The surface that the binder covered on its target, a DUF982 domain-containing protein from Mesorhizobium alhagi, was mostly helical, with leucines and an alanine set among charged side chains and a stretch of loop alongside. The binder was an 83-residue minibinder. All structures and outcomes here were predicted by computation, and none was measured in an experiment.

Target sequence: MVKLEDGIFDQAVKVQGARPGQVQHIGSARKAAEWLLNKWPLKIDTAKARAARKACLEVLEGQRKAAAARQAFRDAAEEAGILIGDDNPPTPKPMMRKT

Starting binder sequence: SPPPGAERRTADLDVPRKDGTRARLRLTVTARPGEPGAETRAKRRIAEAAAKLGVDATDLYIMAKLLLHGSVKDFDVDIEPLN

Structure prediction before any mutation:
Amino acid sequence: MVKLEDGIFDQAVKVQGARPGQVQHIGSARKAAEWLLNKWPLKIDTAKARAARKACLEVLEGQRKAAAARQAFRDAAEEAGILIGDDNPPTPKPMMRKT
Amino acid sequence: SPPPGAERRTADLDVPRKDGTRARLRLTVTARPGEPGAETRAKRRIAEAAAKLGVDATDLYIMAKLLLHGSVKDFDVDIEPLN
Repeated sequence: MVKLEDGIFDQAVKVQGARPGQVQHIGSARKAAEWLLNKWPLKIDTAKARAARKACLEVLEGQRKAAAARQAFRDAAEEAGILIGDDNPPTPKPMMRKT
Repeated sequence: SPPPGAERRTADLDVPRKDGTRARLRLTVTARPGEPGAETRAKRRIAEAAAKLGVDATDLYIMAKLLLHGSVKDFDVDIEPLN
């Protein structure tokens, strides 16, 4: 059984790894937090990186759903230039039939 | 299953100071499950280090918690300035 403490994402975020062409699959809030602390490419801290660290902590503490950390990490990774591809399932659009 | 209470993690971090410069620091956290007063001492040490380094104490606390699984309440912390 997957432990809630890891904050498993229902879809991993793909990021550029340490070597060219290396893709890393970030599948949990715990792994995302490790990247934000130890493997982050930006030297200057940003509001998105801070928000991602906070969201990861809240998920790991059981205060938020893993999807919140996934979105925050994805946004920070995009800003940092390491996001690979459009990796989210689309947020369900309003399924209104234009009525 | 993770070992009880023995986990220790160390990271070298670059953290923004309030003055726009950066602090380099070595953050070491050690789980101390059930040790009376551990969380209070860790929060005090974090607040003192943040004041000395000119960094945001909440950010430093978040980073410390993230090194130890996020849900560990009782831990020791050591913060060593590197610049």

At the start, the binder's second helix laid I62 against target R53 and L57, M63 against target L37, and L66 against target A33, while its K65 paired with target E61. Binder H69 hydrogen-bonded to target R30, and binder P16 and R22 met the target loop. Each variant was made from, and compared with, the best design so far, called the template.

The I62Y swap was predicted to underperform the template, which was kept. Binder I62 had rested against target R53 and L57, whereas the tyrosine variant could not be placed reliably on the target. A large ring with a polar tip may have fitted poorly where a compact hydrocarbon had sat.

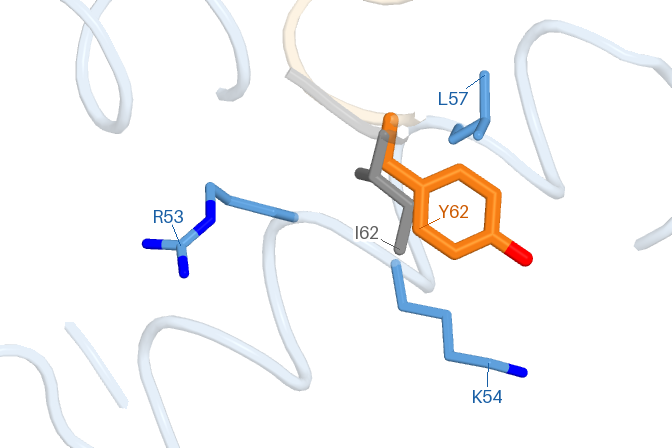
Binder I62Y laid onto the earlier pose, with the old side chain gray, the new one orange, and target R53, K54 and L57 blue. Throughout, dashed lines are the polar contacts of just the one model drawn; the text follows the consensus of the predictions, so the two can differ.

In comparison to the template, the binder carrying D59Q and L66Q showed a large loss of predicted affinity. Binder D59 had lain near the like-charged target D45, and binder L66 against target A33. Removing the acid might have eased repulsion, yet no dependable pose emerged. A polar amide at the hydrophobic L66 contact was a plausible cause, though the swaps were not tested separately.

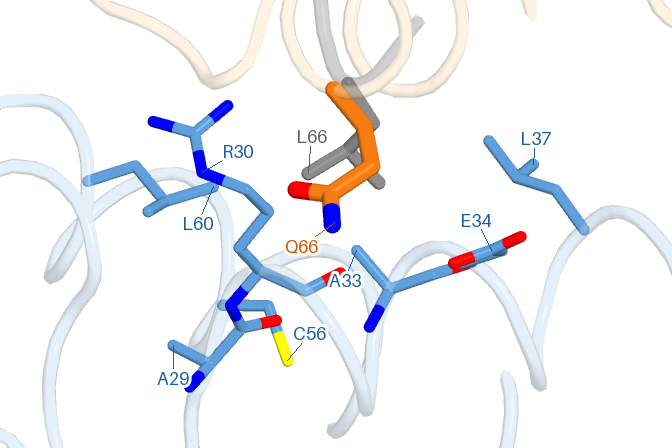
Binder L66Q laid onto the earlier pose, among target residues including A33, L37 and C56.

In this model, L13Q with K65R appeared to leave the binder better at binding the target, and the variant became the template. On the binder's first strand, L13 had made no lasting contact, but Q13 leaned on target L37 and hydrogen-bonded to its backbone, something a leucine side chain cannot do. Binder R65 kept the lysine's packing against target L57 and its salt bridge with E61. The pose also shifted, and neither swap could be credited alone.

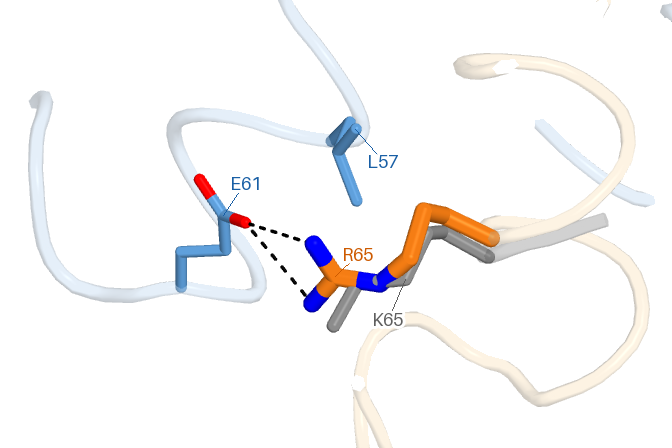
Binder K65R beside target L57 and E61.

The H69I and G70L variant was expected to be less able to bind the target, and was set aside. In the loop after the binder's second helix, I69 still touched target R30 but could not make the histidine's hydrogen bond. Binder G70 had grazed target L57 and E61, and L70 merely grazed target L4. The lost bond may have outweighed gains elsewhere, where binder R22 bonded to the backbone of target K43 and binder L66 reached target L37.

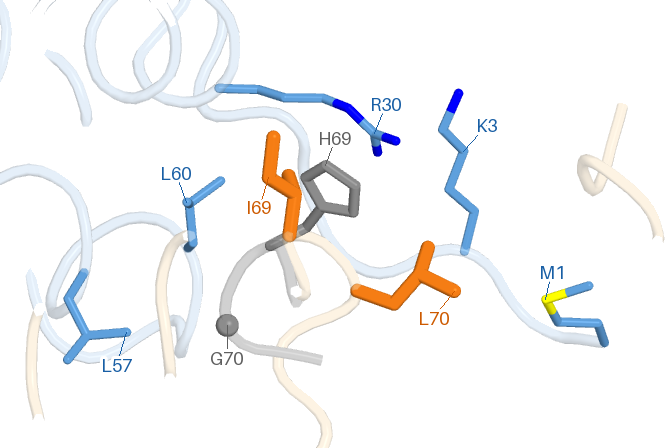
Binder H69I and G70L, with target residues including R30, L57 and L60.

The pair P16E and L66I roughly matched the template in predicted binding, and was not carried forward. Binder P16 had rested on target D45, while E16 formed a salt bridge with target R50. Binder L66 had nestled among target A33, R53, C56 and L57, and I66 traded C56 for L37. The site seemed to accept another aliphatic side chain of the same size, although the two swaps could have offset each other.

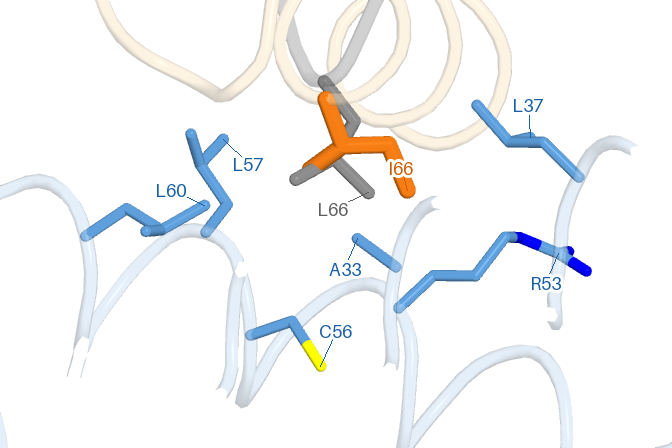
Binder L66I among target A33, L37, R53, C56, L57 and L60.

Against the template, the binder carrying M63Y showed a large drop in computed affinity. Y63 lay against target L37 as the methionine had, but the pose moved. Binder Q13 and H69 lost their hydrogen bonds to target L37 and R30, and binder L66 left target C56. The rigid ring probably could not settle where a flexible chain had, so one contact survived at the expense of others.

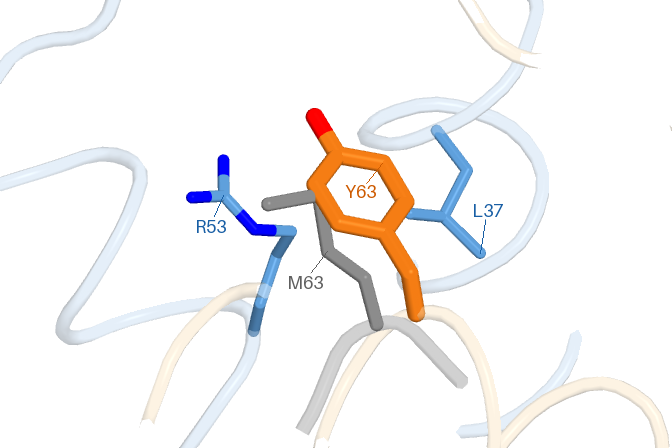
Binder M63Y beside target L37 and R53.

As modelled, R22K with S71D left the binder far worse at binding the target. Binder R22, on the second strand, had lain against target I44, and the binder's loop residue S71 had only brushed target L4. The variant had no trustworthy pose, so the contacts could not show whether losing arginine's broad, flat end or adding an acid mattered more.

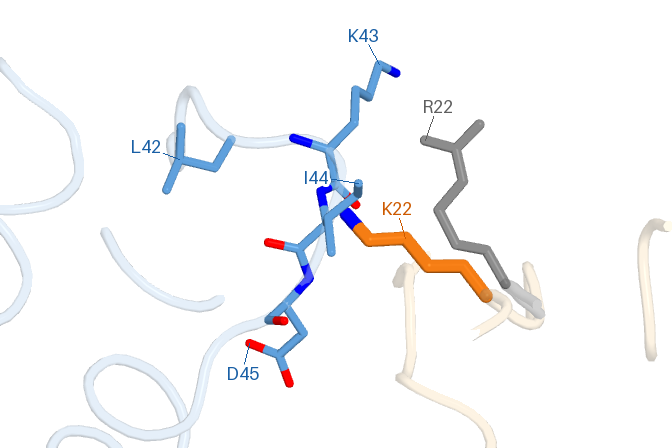
Binder R22K laid onto the earlier pose, beside target L42, K43, I44 and D45.

The D59Q and L66W variant was predicted to be much less able to bind, and its placement was uncertain. In this template binder D59, though still near target D45, formed a salt bridge with target R53, which neutral glutamine would forfeit. Tryptophan was probably too bulky for the space binder L66 filled among target A33, R53, C56 and L57. Because D59Q accompanied both L66Q and L66W, it could also have contributed to both losses.

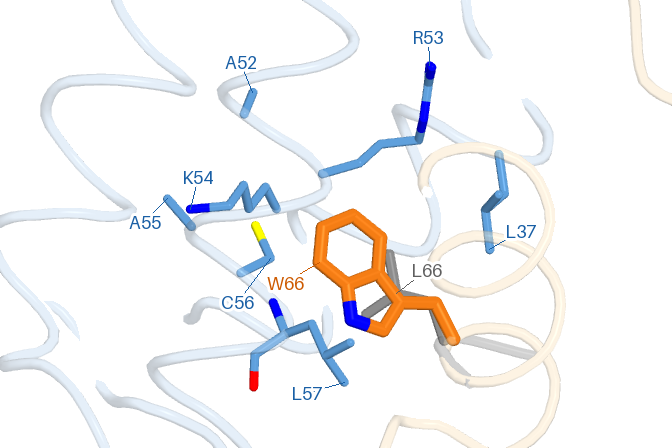
Binder L66W laid onto the earlier pose, with target residues including L37, R53, C56 and L57.

The single swap P16R fell short of the template in predicted binding. The proline's contact with target D45 gave way to a glancing touch on target K43, and the binder shifted. Binder Y61 and I62 gained contacts with target L57 and L37, but binder Q13 lost its hydrogen bond, and I62 and L66 parted from target K54 and R53. A positive side chain may have been unwelcome near target K43 and R50, where glutamate had seemed tolerated.

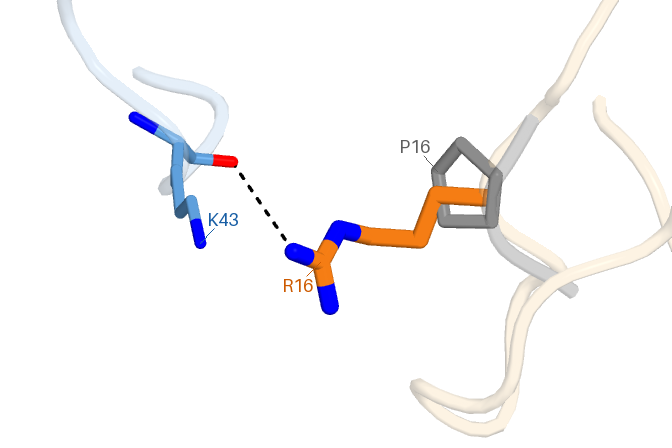
Binder P16R near target K43, with the old binder laid onto the new pose.

Compared with the template, the binder carrying D59P and L67D showed a steep loss of modelled affinity. Binder D59 had paired with target R53 and binder L67 had touched target L37, but the variant found no convincing pose. Proline removed the charge and can distort a helix, while aspartate makes a poor partner for leucine. Either could have accounted for the result.

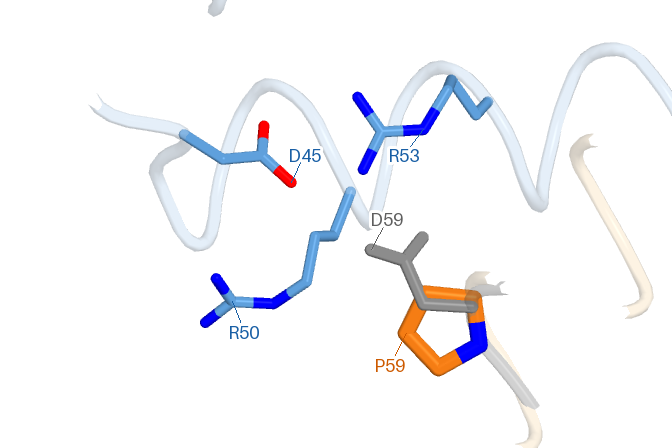
Binder D59P laid onto the earlier pose, near target D45, R50 and R53.

In the model, R65E with L66F appeared to make the binder far worse at binding, with no reliable arrangement on the target. Binder R65 had lain across target L57 and paired with target E61, so reversing its charge presumably turned attraction into repulsion. Phenylalanine may also have crowded the site around target A33 that had accommodated leucine and isoleucine.

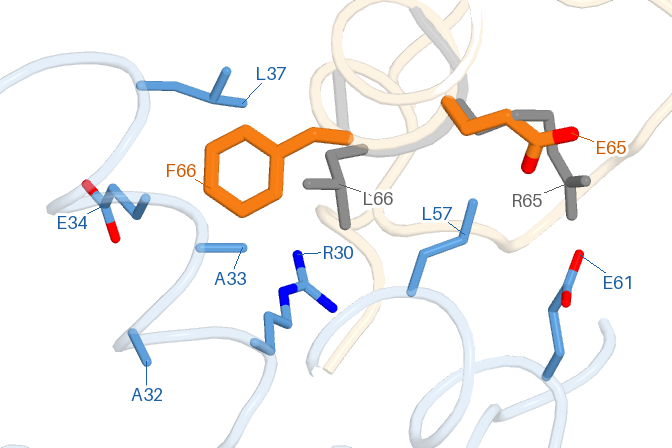
Binder R65E and L66F laid onto the earlier pose, with target residues including A33, L37, L57 and E61.

The D14R and G70L variant was expected to be far less able to bind the target, and it too lacked a credible pose. Binder D14 had rested against target K43, where arginine would bring positive charges together. Binder G70 had scarcely met the target, but glycine allows loop shapes that leucine resists. Both variants containing G70L lost ground, though neither isolated it.

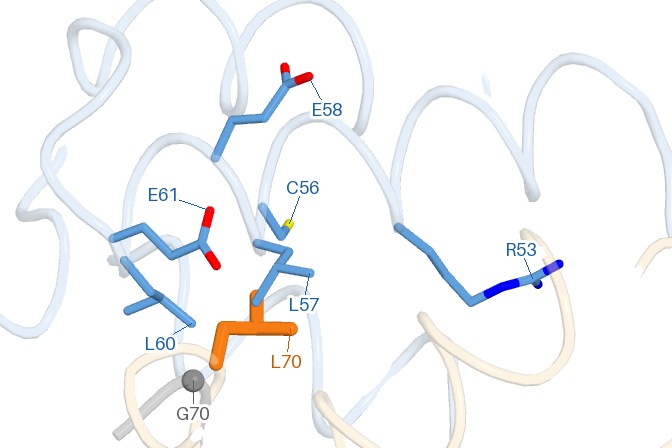
Binder G70L laid onto the earlier pose, with target residues including L57, L60 and E61.

The pair Q13M and L67I was predicted to bind about as well as the template, which stayed in place. Both binder positions went from packing against target L37 to skimming it, and the glutamine's hydrogen bond disappeared. Meanwhile target E34 gained a salt bridge from binder R9 and a hydrogen bond from binder H69. These may have compensated, suggesting that the Q13 bond was replaceable.

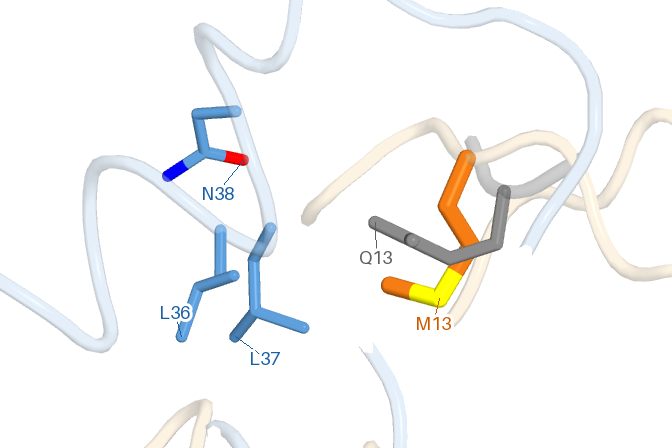
Binder Q13M beside target L36, L37 and N38.

Relative to the template, the binder carrying G37D and T40E showed a gain in predicted affinity, and both swaps were carried forward. Binder position 37 lay in a loop and position 40 in the first helix, and neither held a steady target contact before or after. The contacts therefore did not explain the gain. Added negative charge might have complemented the site's arginines and lysines from a distance.

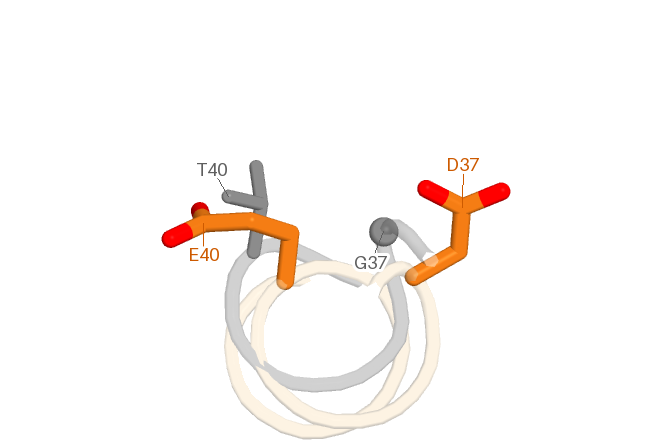
Binder G37D and T40E, with no target residue close enough to be drawn.

In this model, P16V appeared to leave the binder better at binding the target, and it joined the template. Proline had pressed against target D45, whereas valine only brushed target I44 and D45, so closer contact was not the explanation. Valine favors strand conformations and may have supported the binder's first strand without adding a charge.

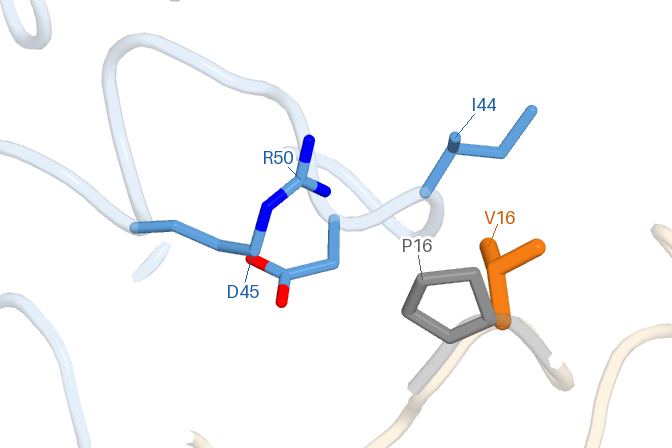
Binder P16V near target I44, D45 and R50.

The H69D variant was predicted to be far less able to bind, and was not kept. Binder D69 still lay against target R30 and replaced the histidine's hydrogen bond with a salt bridge, so the contacts alone did not account for the loss. The cost of stripping water from the acid, or its nearness to target E34, may have exceeded the benefit of pairing charges.

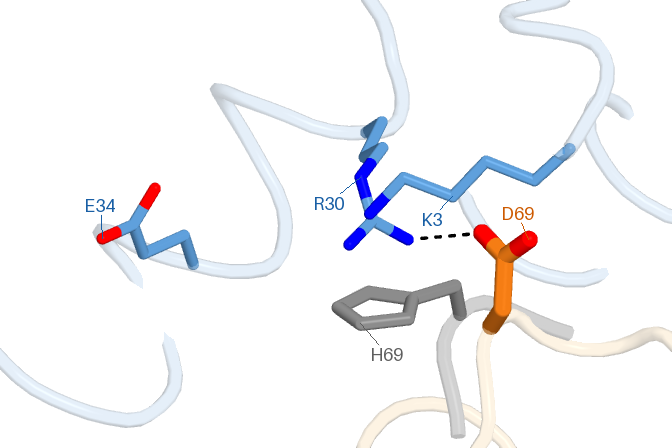
Binder H69D with target K3, R30 and E34.

The best design overall carried L13Q, P16V, G37D, T40E and K65R. It was predicted to bind far better than the starting binder, and its interface was modelled with confidence.

Final binder sequence: SPPPGAERRTADQDVVRKDGTRARLRLTVTARPGEPDAEERAKRRIAEAAAKLGVDATDLYIMARLLLHGSVKDFDVDIEPLN

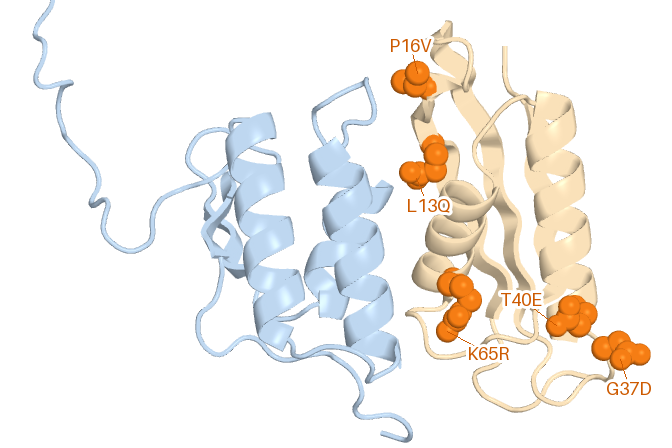
The whole final complex, with the target pale blue, the binder pale orange, and side chains that differ from the start as orange spheres.

The predictions favored a binder whose second helix presented aliphatic or flexible hydrophobic side chains, I62, M63, L66 and L67, to the target patch formed by A33, L37, R53, C56 and L57. Around that core they favored a positive residue at binder position 65 facing target E61, and histidine at 69 facing target R30. Binder Q13 bonded to the backbone of target L37, while binder D14, R22 and D59 met target K43, I44 and R50. Valine was preferred at binder position 16, as were acids at 37 and 40 taken together, despite little or no contact.

The predictions disfavored tyrosine at binder positions 62 and 63, arginine at 16, and aspartate at 69. Less certainly, since the swaps came in pairs, they argued against aromatic or polar residues at 66, an acid at 67, charge reversal at 14 or 65, and replacing D59 or G70. Above all, they favored keeping the helix face hydrophobic and free of added aromatic bulk, with polar partners around its rim.